# Editing a minibinder against EthD

The target is the ethyl tert-butyl ether degradation protein EthD from Nectriaceae.

Target sequence: MPANTTILYPKLRDDAWFDLDYYVSKHMALVADKWAPFGLLNWQVLKFVADDGHEPEYSIGAFCTWESLEGAKEAISSPESKIIFQDIVNFSSIKPLHMMATIEGGASVGQ

Starting binder: SEEEKEILKELKEEAKKIETEEEFEKFVDKAFEILKEEFGGNPNPGIFDVIFDANLDLKKKEKERAKQ

Computed backbone of the complex, before any changes:
Amino acid sequence: MPANTTILYPKLRDDAWFDLDYYVSKHMALVADKWAPFGLLNWQVLKFVADDGHEPEYSIGAFCTWESLEGAKEAISSPESKIIFQDIVNFSSIKPLHMMATIEGGASVGQ
Amino acid sequence: SEEEKEILKELKEEAKKIETEEEFEKFVDKAFEILKEEFGGNPNPGIFDVIFDANLDLKKKEKERAKQ
Repeated sequence: MPANTTILYPKLRDDAWFDLDYYVSKHMALVADKWAPFGLLNWQVLKFVADDGHEPEYSIGAFCTWESLEGAKEAISSPESKIIFQDIVNFSSIKPLHMMATIEGGASVGQ
Repeated sequence: SEEEKEILKELKEEAKKIETEEEFEKFVDKAFEILKEEFGGNPNPGIFDVIFDANLDLKKKEKERAKQ
């Protein structure tokens, strides 16, 4: 049963920083390389936008789709993930929130 | 669980003693073995938070040493 992992980085405060170019070009390439064998299907990185001048509570999100929840759990706890989690300080001064989910629906609209 | 909280507390104290990249890498190896043996191989946010905090602290220590 396909699954999702969702990662959210809080909005930047004070002297906190986040390197989006590194995240998209370097970190997510590493993630795809290490996690593809565990059933990672795709990933998207979203930059959340202000609405009517109000900054969102989260600035960046990463949304990954997996063949199964079991594969995602196995990947994240595997030795292959050591380098992934060690890489976070190279692009972020802040810790993300991490959530796992089952996909309960979806469709393409149109065509 | 209370047992998992005690393990995390102990890891946090060990992390404060890390001074080199080699010590940090060994700490990460230990954390993943604990994840496998004590947490049943299930992802645990607390272990990953400890790893991040340890890595950030090491970077700060390295930066301070470079200012001499």

All structures and binding outcomes here are computed by a prediction model rather than measured.

## The binder's loop and flanking helices

N42->Q + L56->M, in the binder's loop and helix 3, ranks higher than the start and becomes the parent sequence. Q42 grazes target S77 as well as K73, while M56 rests against target V89, which leucine only brushed. Flexible methionine may fit better, but the edits' effects cannot be separated.

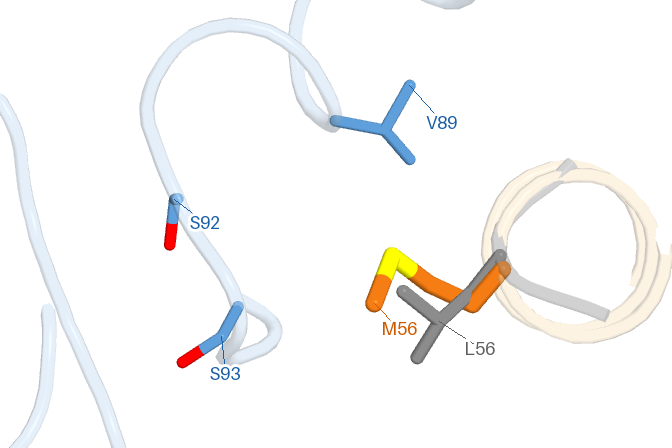
L56->M near target V89, S92 and S93, with the old side chain gray, the new one orange and target residues blue. Dashes in these pictures mark polar contacts in a single prediction; only those that persist from model to model count as bonds in the text.

With F24->Y in helix 2, predicted affinity falls, and the edit is dropped. Either ring lies against target Q86, and the added hydroxyl finds no hydrogen bond to the target. Binder V28 also loses its contact with that glutamine.

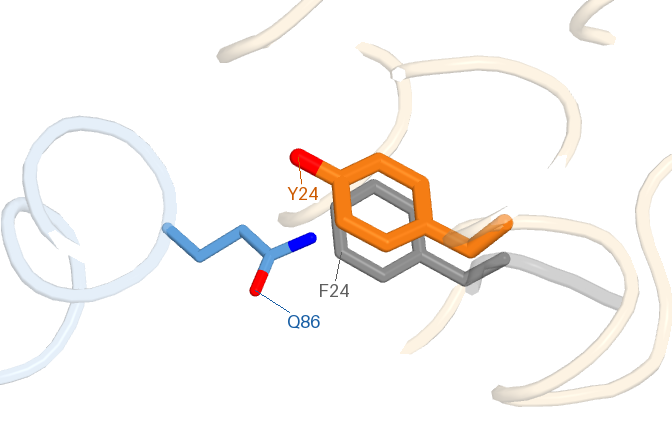
F24->Y beside target Q86.

F32->Y, also in helix 2, ranks far lower. Phenylalanine sits among target S77, S78, S81 and K82; tyrosine keeps all but S81. This niche may have little room for a hydroxyl.

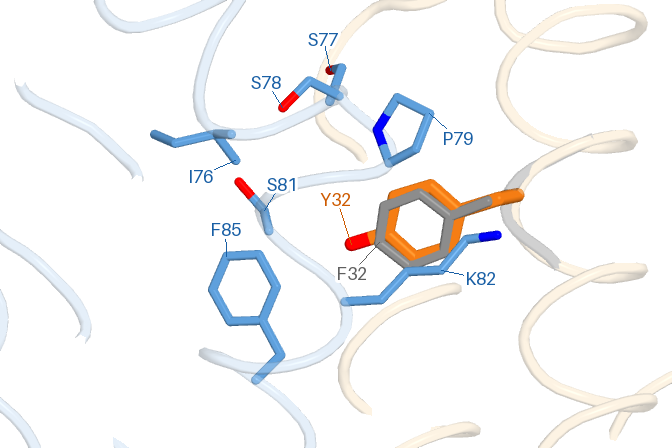
F32->Y among target S77, S78, S81, K82 and F85.

## Across helices 2 and 3

F52->D in helix 3 sharply increases predicted affinity and joins the parent sequence. The ring lay against target I88, V89, I94 and K95, whereas aspartate meets target P96 and hydrogen-bonds to H98. The binder shifts, bringing its E21 and F24 onto target V89 and giving up some other contacts. A small polar side chain seems to allow a better overall seating.

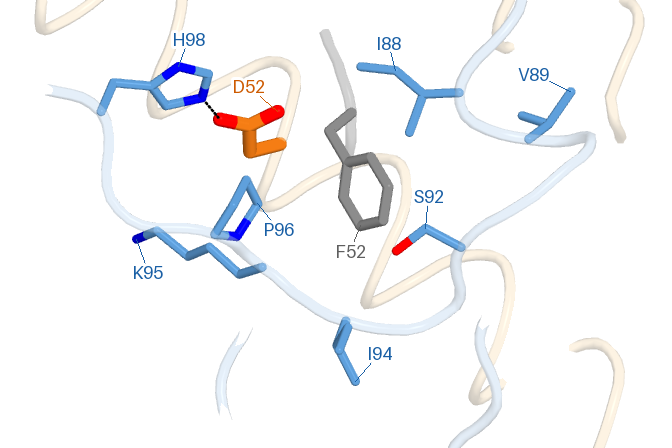
F52->D with target I88, V89, K95, P96 and H98.

The helix 2 variant D29->Q + F32->Q is far less likely to bind, by the model. D29 had hydrogen-bonded to target Q86, and F32 had covered target S78, S81, K82 and F85. The variant cannot be placed reliably; losing the ring is a plausible cause, though either edit could matter.

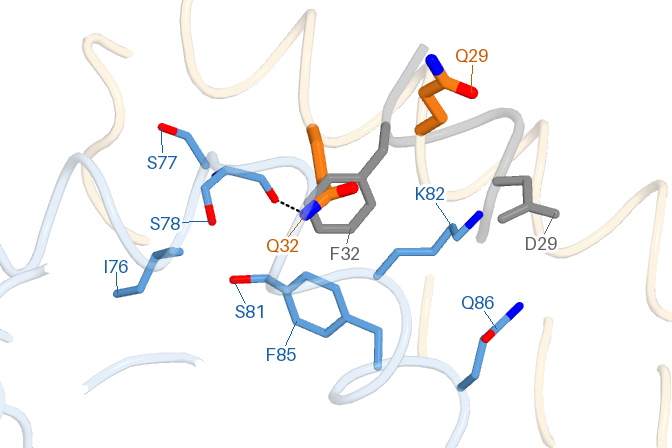
D29->Q + F32->Q with target S78, S81, K82, F85 and Q86.

Predicted affinity falls steeply with F48->W + D52->F in helix 3. W48 keeps the contacts with target I76 and F85, but F52 trades the bond to target H98 for the patch around I88 and V89. Binder E21 and F24 leave target V89 as the pose shifts. This reversal points to position 52, without clearing tryptophan.

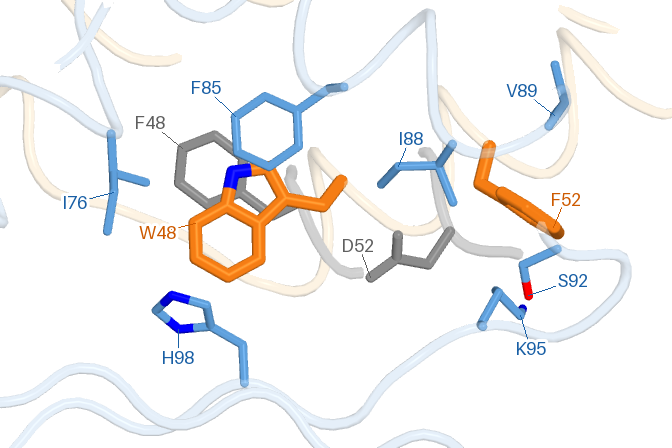
F48->W + D52->F with target I76, F85, I88, V89 and H98.

F24->Y + E25->K in helix 2 ranks higher and becomes the parent sequence. Y24 retains contact with target Q86 and V89 and adds a hydrogen bond to the backbone of target F85. K25 engages target Q86 just as glutamate did. The shift accompanying D52 may have given the hydroxyl the partner it lacked earlier, although lysine could also contribute.

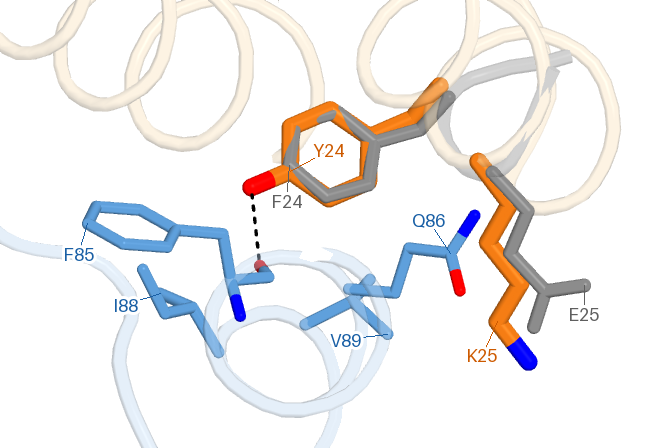
F24->Y + E25->K with target F85, Q86, I88 and V89.

D29->T in helix 2 greatly decreases predicted affinity. Aspartate's hydrogen bond to target Q86 disappears, and threonine makes no lasting contact. Binder V28 and F32 lose contacts too, suggesting that the carboxylate steadies this stretch against the target.

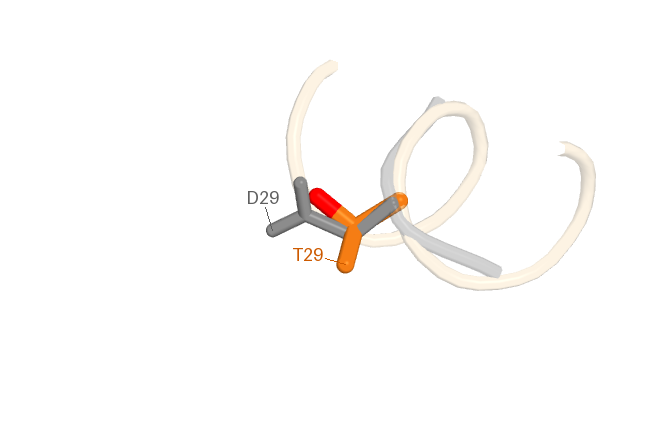
D29->T, with the old binder overlaid on the new pose and no target residue near enough to draw.

Y24->L + K25->E, in the same helix, ranks far below the parent sequence. Both original residues touched target Q86, and the variant has no dependable pose. Leucine cannot supply tyrosine's bond to the target F85 backbone, which may be part of the cost.

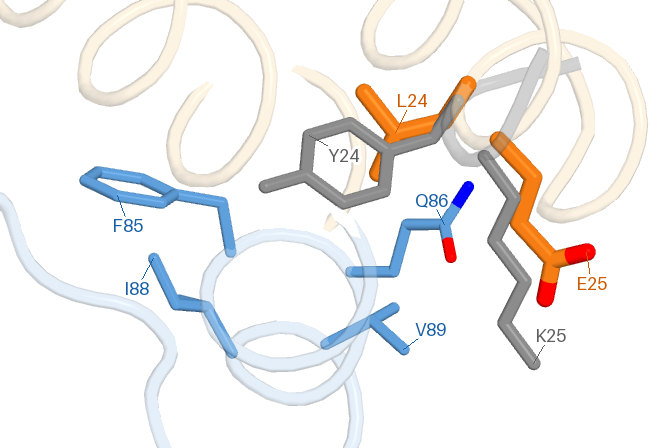
Y24->L + K25->E, superimposed on the earlier pose near target F85, Q86 and V89.

Predicted affinity falls with I51->Y in helix 3. Both side chains lean on target F85. Binder L35 loses target S77, but other contacts form, including a salt bridge from D29 to target K82, so the contacts offer no clear explanation.

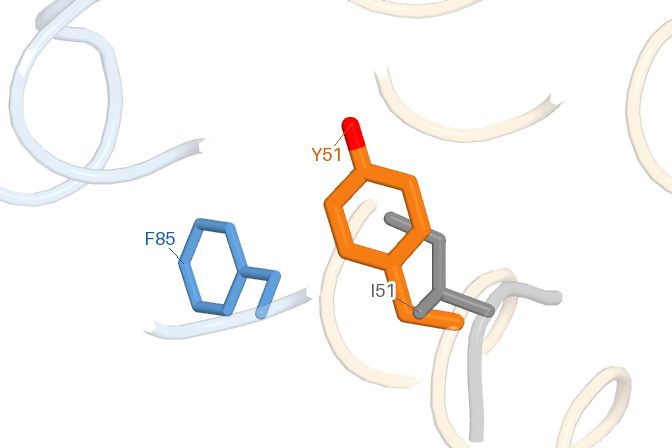
I51->Y beside target F85.

L58->E, further along helix 3, ranks much lower. Either residue only skims target V89. Elsewhere, binder D52 moves from target P96 to K95, and binder K63 loses its salt bridge to target D15. Replacing a hydrophobic residue with a charged one may disturb how the helix sits.

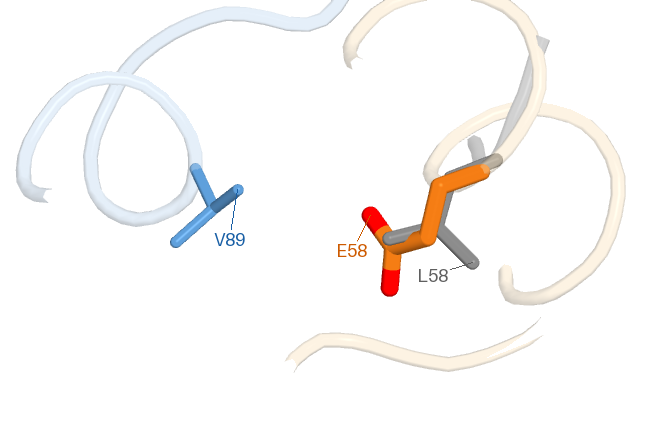
L58->E beside target V89.

Combining F32->Y + L58->E also makes binding much less likely, by the model. F32 had nestled between target S77 and F85, with L58 at the margin, and the new placement is uncertain. Each edit was unfavorable alone, and neither rescues the other.

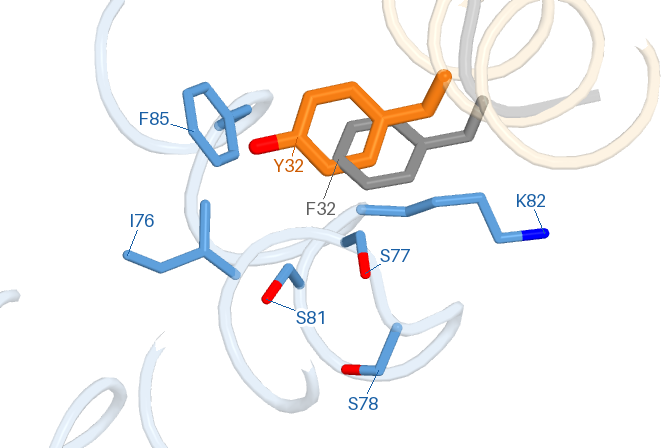
F32->Y, superimposed on the earlier pose among target S77, S78, S81, K82 and F85.

V28->Y + K59->Y, one edit in each helix, sends predicted affinity sharply down. V28 had touched target K82 and Q86; K59 had lain along target W17, V89 and S93, hydrogen-bonding to the V89 backbone. No trustworthy pose emerges, perhaps because a bulky ring crowds one or both sites.

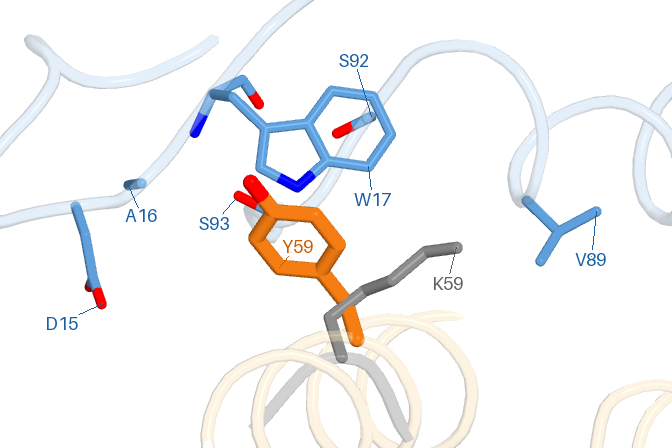
K59->Y, superimposed on the earlier pose near target W17, V89 and S93.

The helix 3 variant I51->K + D53->Y ranks far lower. Isoleucine's contact with target F85 and aspartate's salt bridge to target K95 both vanish, and neither replacement engages the target consistently. New salt bridges elsewhere apparently fail to compensate.

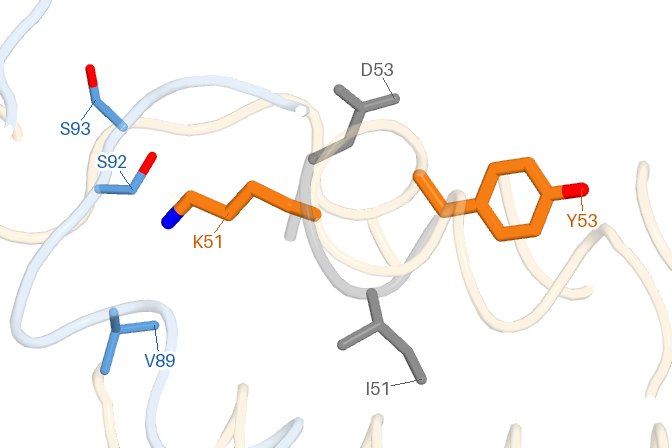
I51->K + D53->Y, with the old binder overlaid on the new pose and target V89, S92 and S93 drawn.

With L35->T in helix 2, predicted affinity decreases. Leucine rested on target S77, while threonine has no stable partner, probably because it is too short to reach.

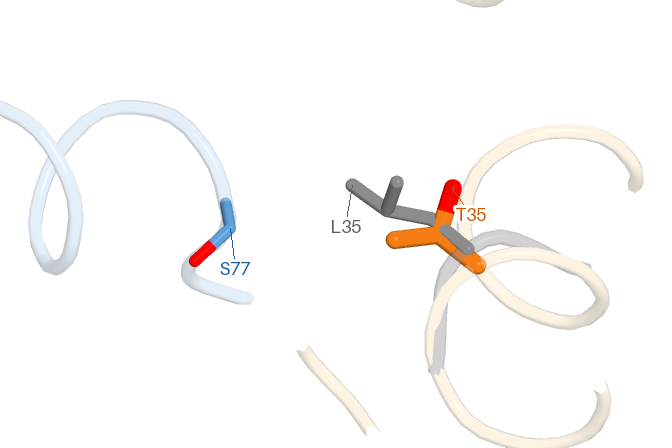
L35->T beside target S77.

Y24->N + D29->Y in helix 2 is much less likely to bind, by the model. It replaces the side chains that hydrogen-bonded to the target's F85 backbone and Q86. Those losses may explain the result, but the variant's pose is too uncertain to tell.

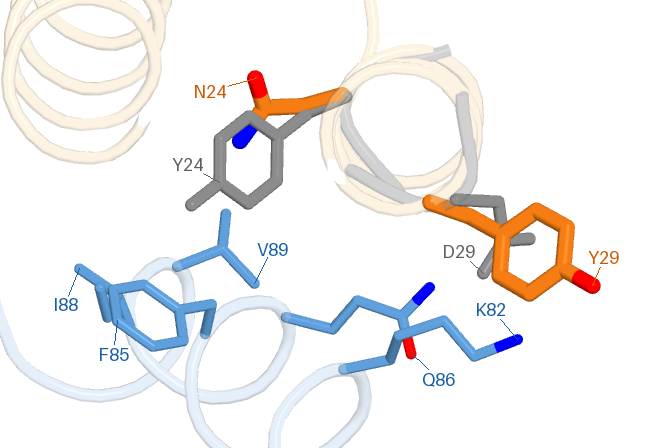
Y24->N + D29->Y, superimposed on the earlier pose near target K82, F85, Q86 and V89.

Y24->L + D52->Y, spanning both helices, ranks lower. L24 loses the bond to target F85 and hardly reaches Q86. Y52 leaves target P96 and H98 for I88, V89 and K95, hydrogen-bonding to the target backbone at S92, S93 and I94. The binder shifts, and these new bonds seem not to repay what is lost.

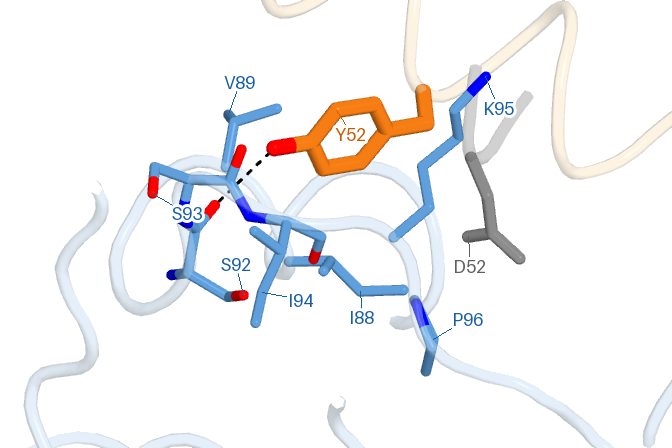
D52->Y with target I88, V89 and S92 through P96.

Predicted affinity drops steeply for V28->E + N55->L, in helices 2 and 3. E28 keeps valine's contact with target K82 and hydrogen-bonds to Q86. N55 had touched target I88 and bonded to the S92 backbone; leucine meets target Q86 and V89 instead. Binder Y24 also loses its bond to target F85, so missing bonds to the target backbone may underlie the decline.

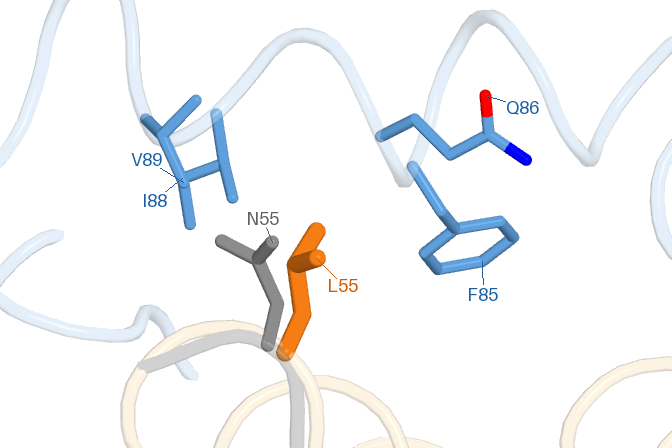
N55->L, with the old binder overlaid on the new pose near target F85, Q86, I88 and V89.

## The whole interface

The best design carries F24->Y + E25->K + N42->Q + F52->D + L56->M. It ranks far above the start, and its interface is predicted with confidence.

Final binder: SEEEKEILKELKEEAKKIETEEEYKKFVDKAFEILKEEFGGQPNPGIFDVIDDANMDLKKKEKERAKQ

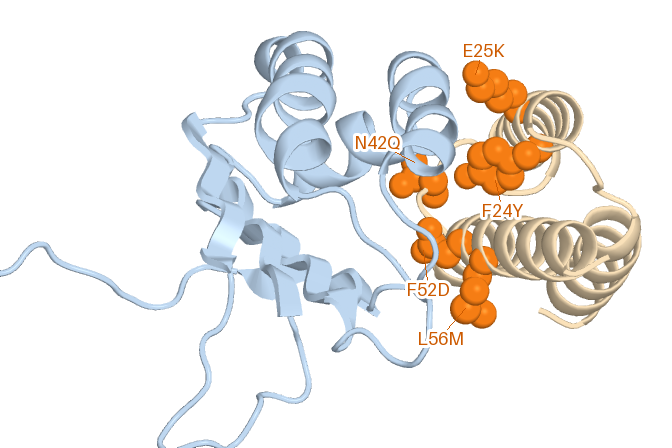
The final complex, with the target pale blue, the binder pale orange and side chains that differ from the start as orange spheres.

The predictions favor a binder that covers the target's helical surface from I76 to V89 with hydrophobic side chains and well-placed hydrogen bonds. On the binder, that means phenylalanine at 32, leucine at 35 and isoleucine at 51, with aspartate at 29 facing target Q86. The clearest gain comes from a small acidic residue at 52, bonding to target H98. Alongside it, Y24 is favored together with K25, the tyrosine reaching the target F85 backbone.

Binder V28 and F48 add packing, D53 pairs with target K95, and binder N55 and K59 bond to the target backbone, though these were edited only in pairs. The predictions argue against aromatic rings at binder position 52, tyrosine at 32 or 51, threonine at 29 or 35, and glutamate at 58, even though that position scarcely meets the target.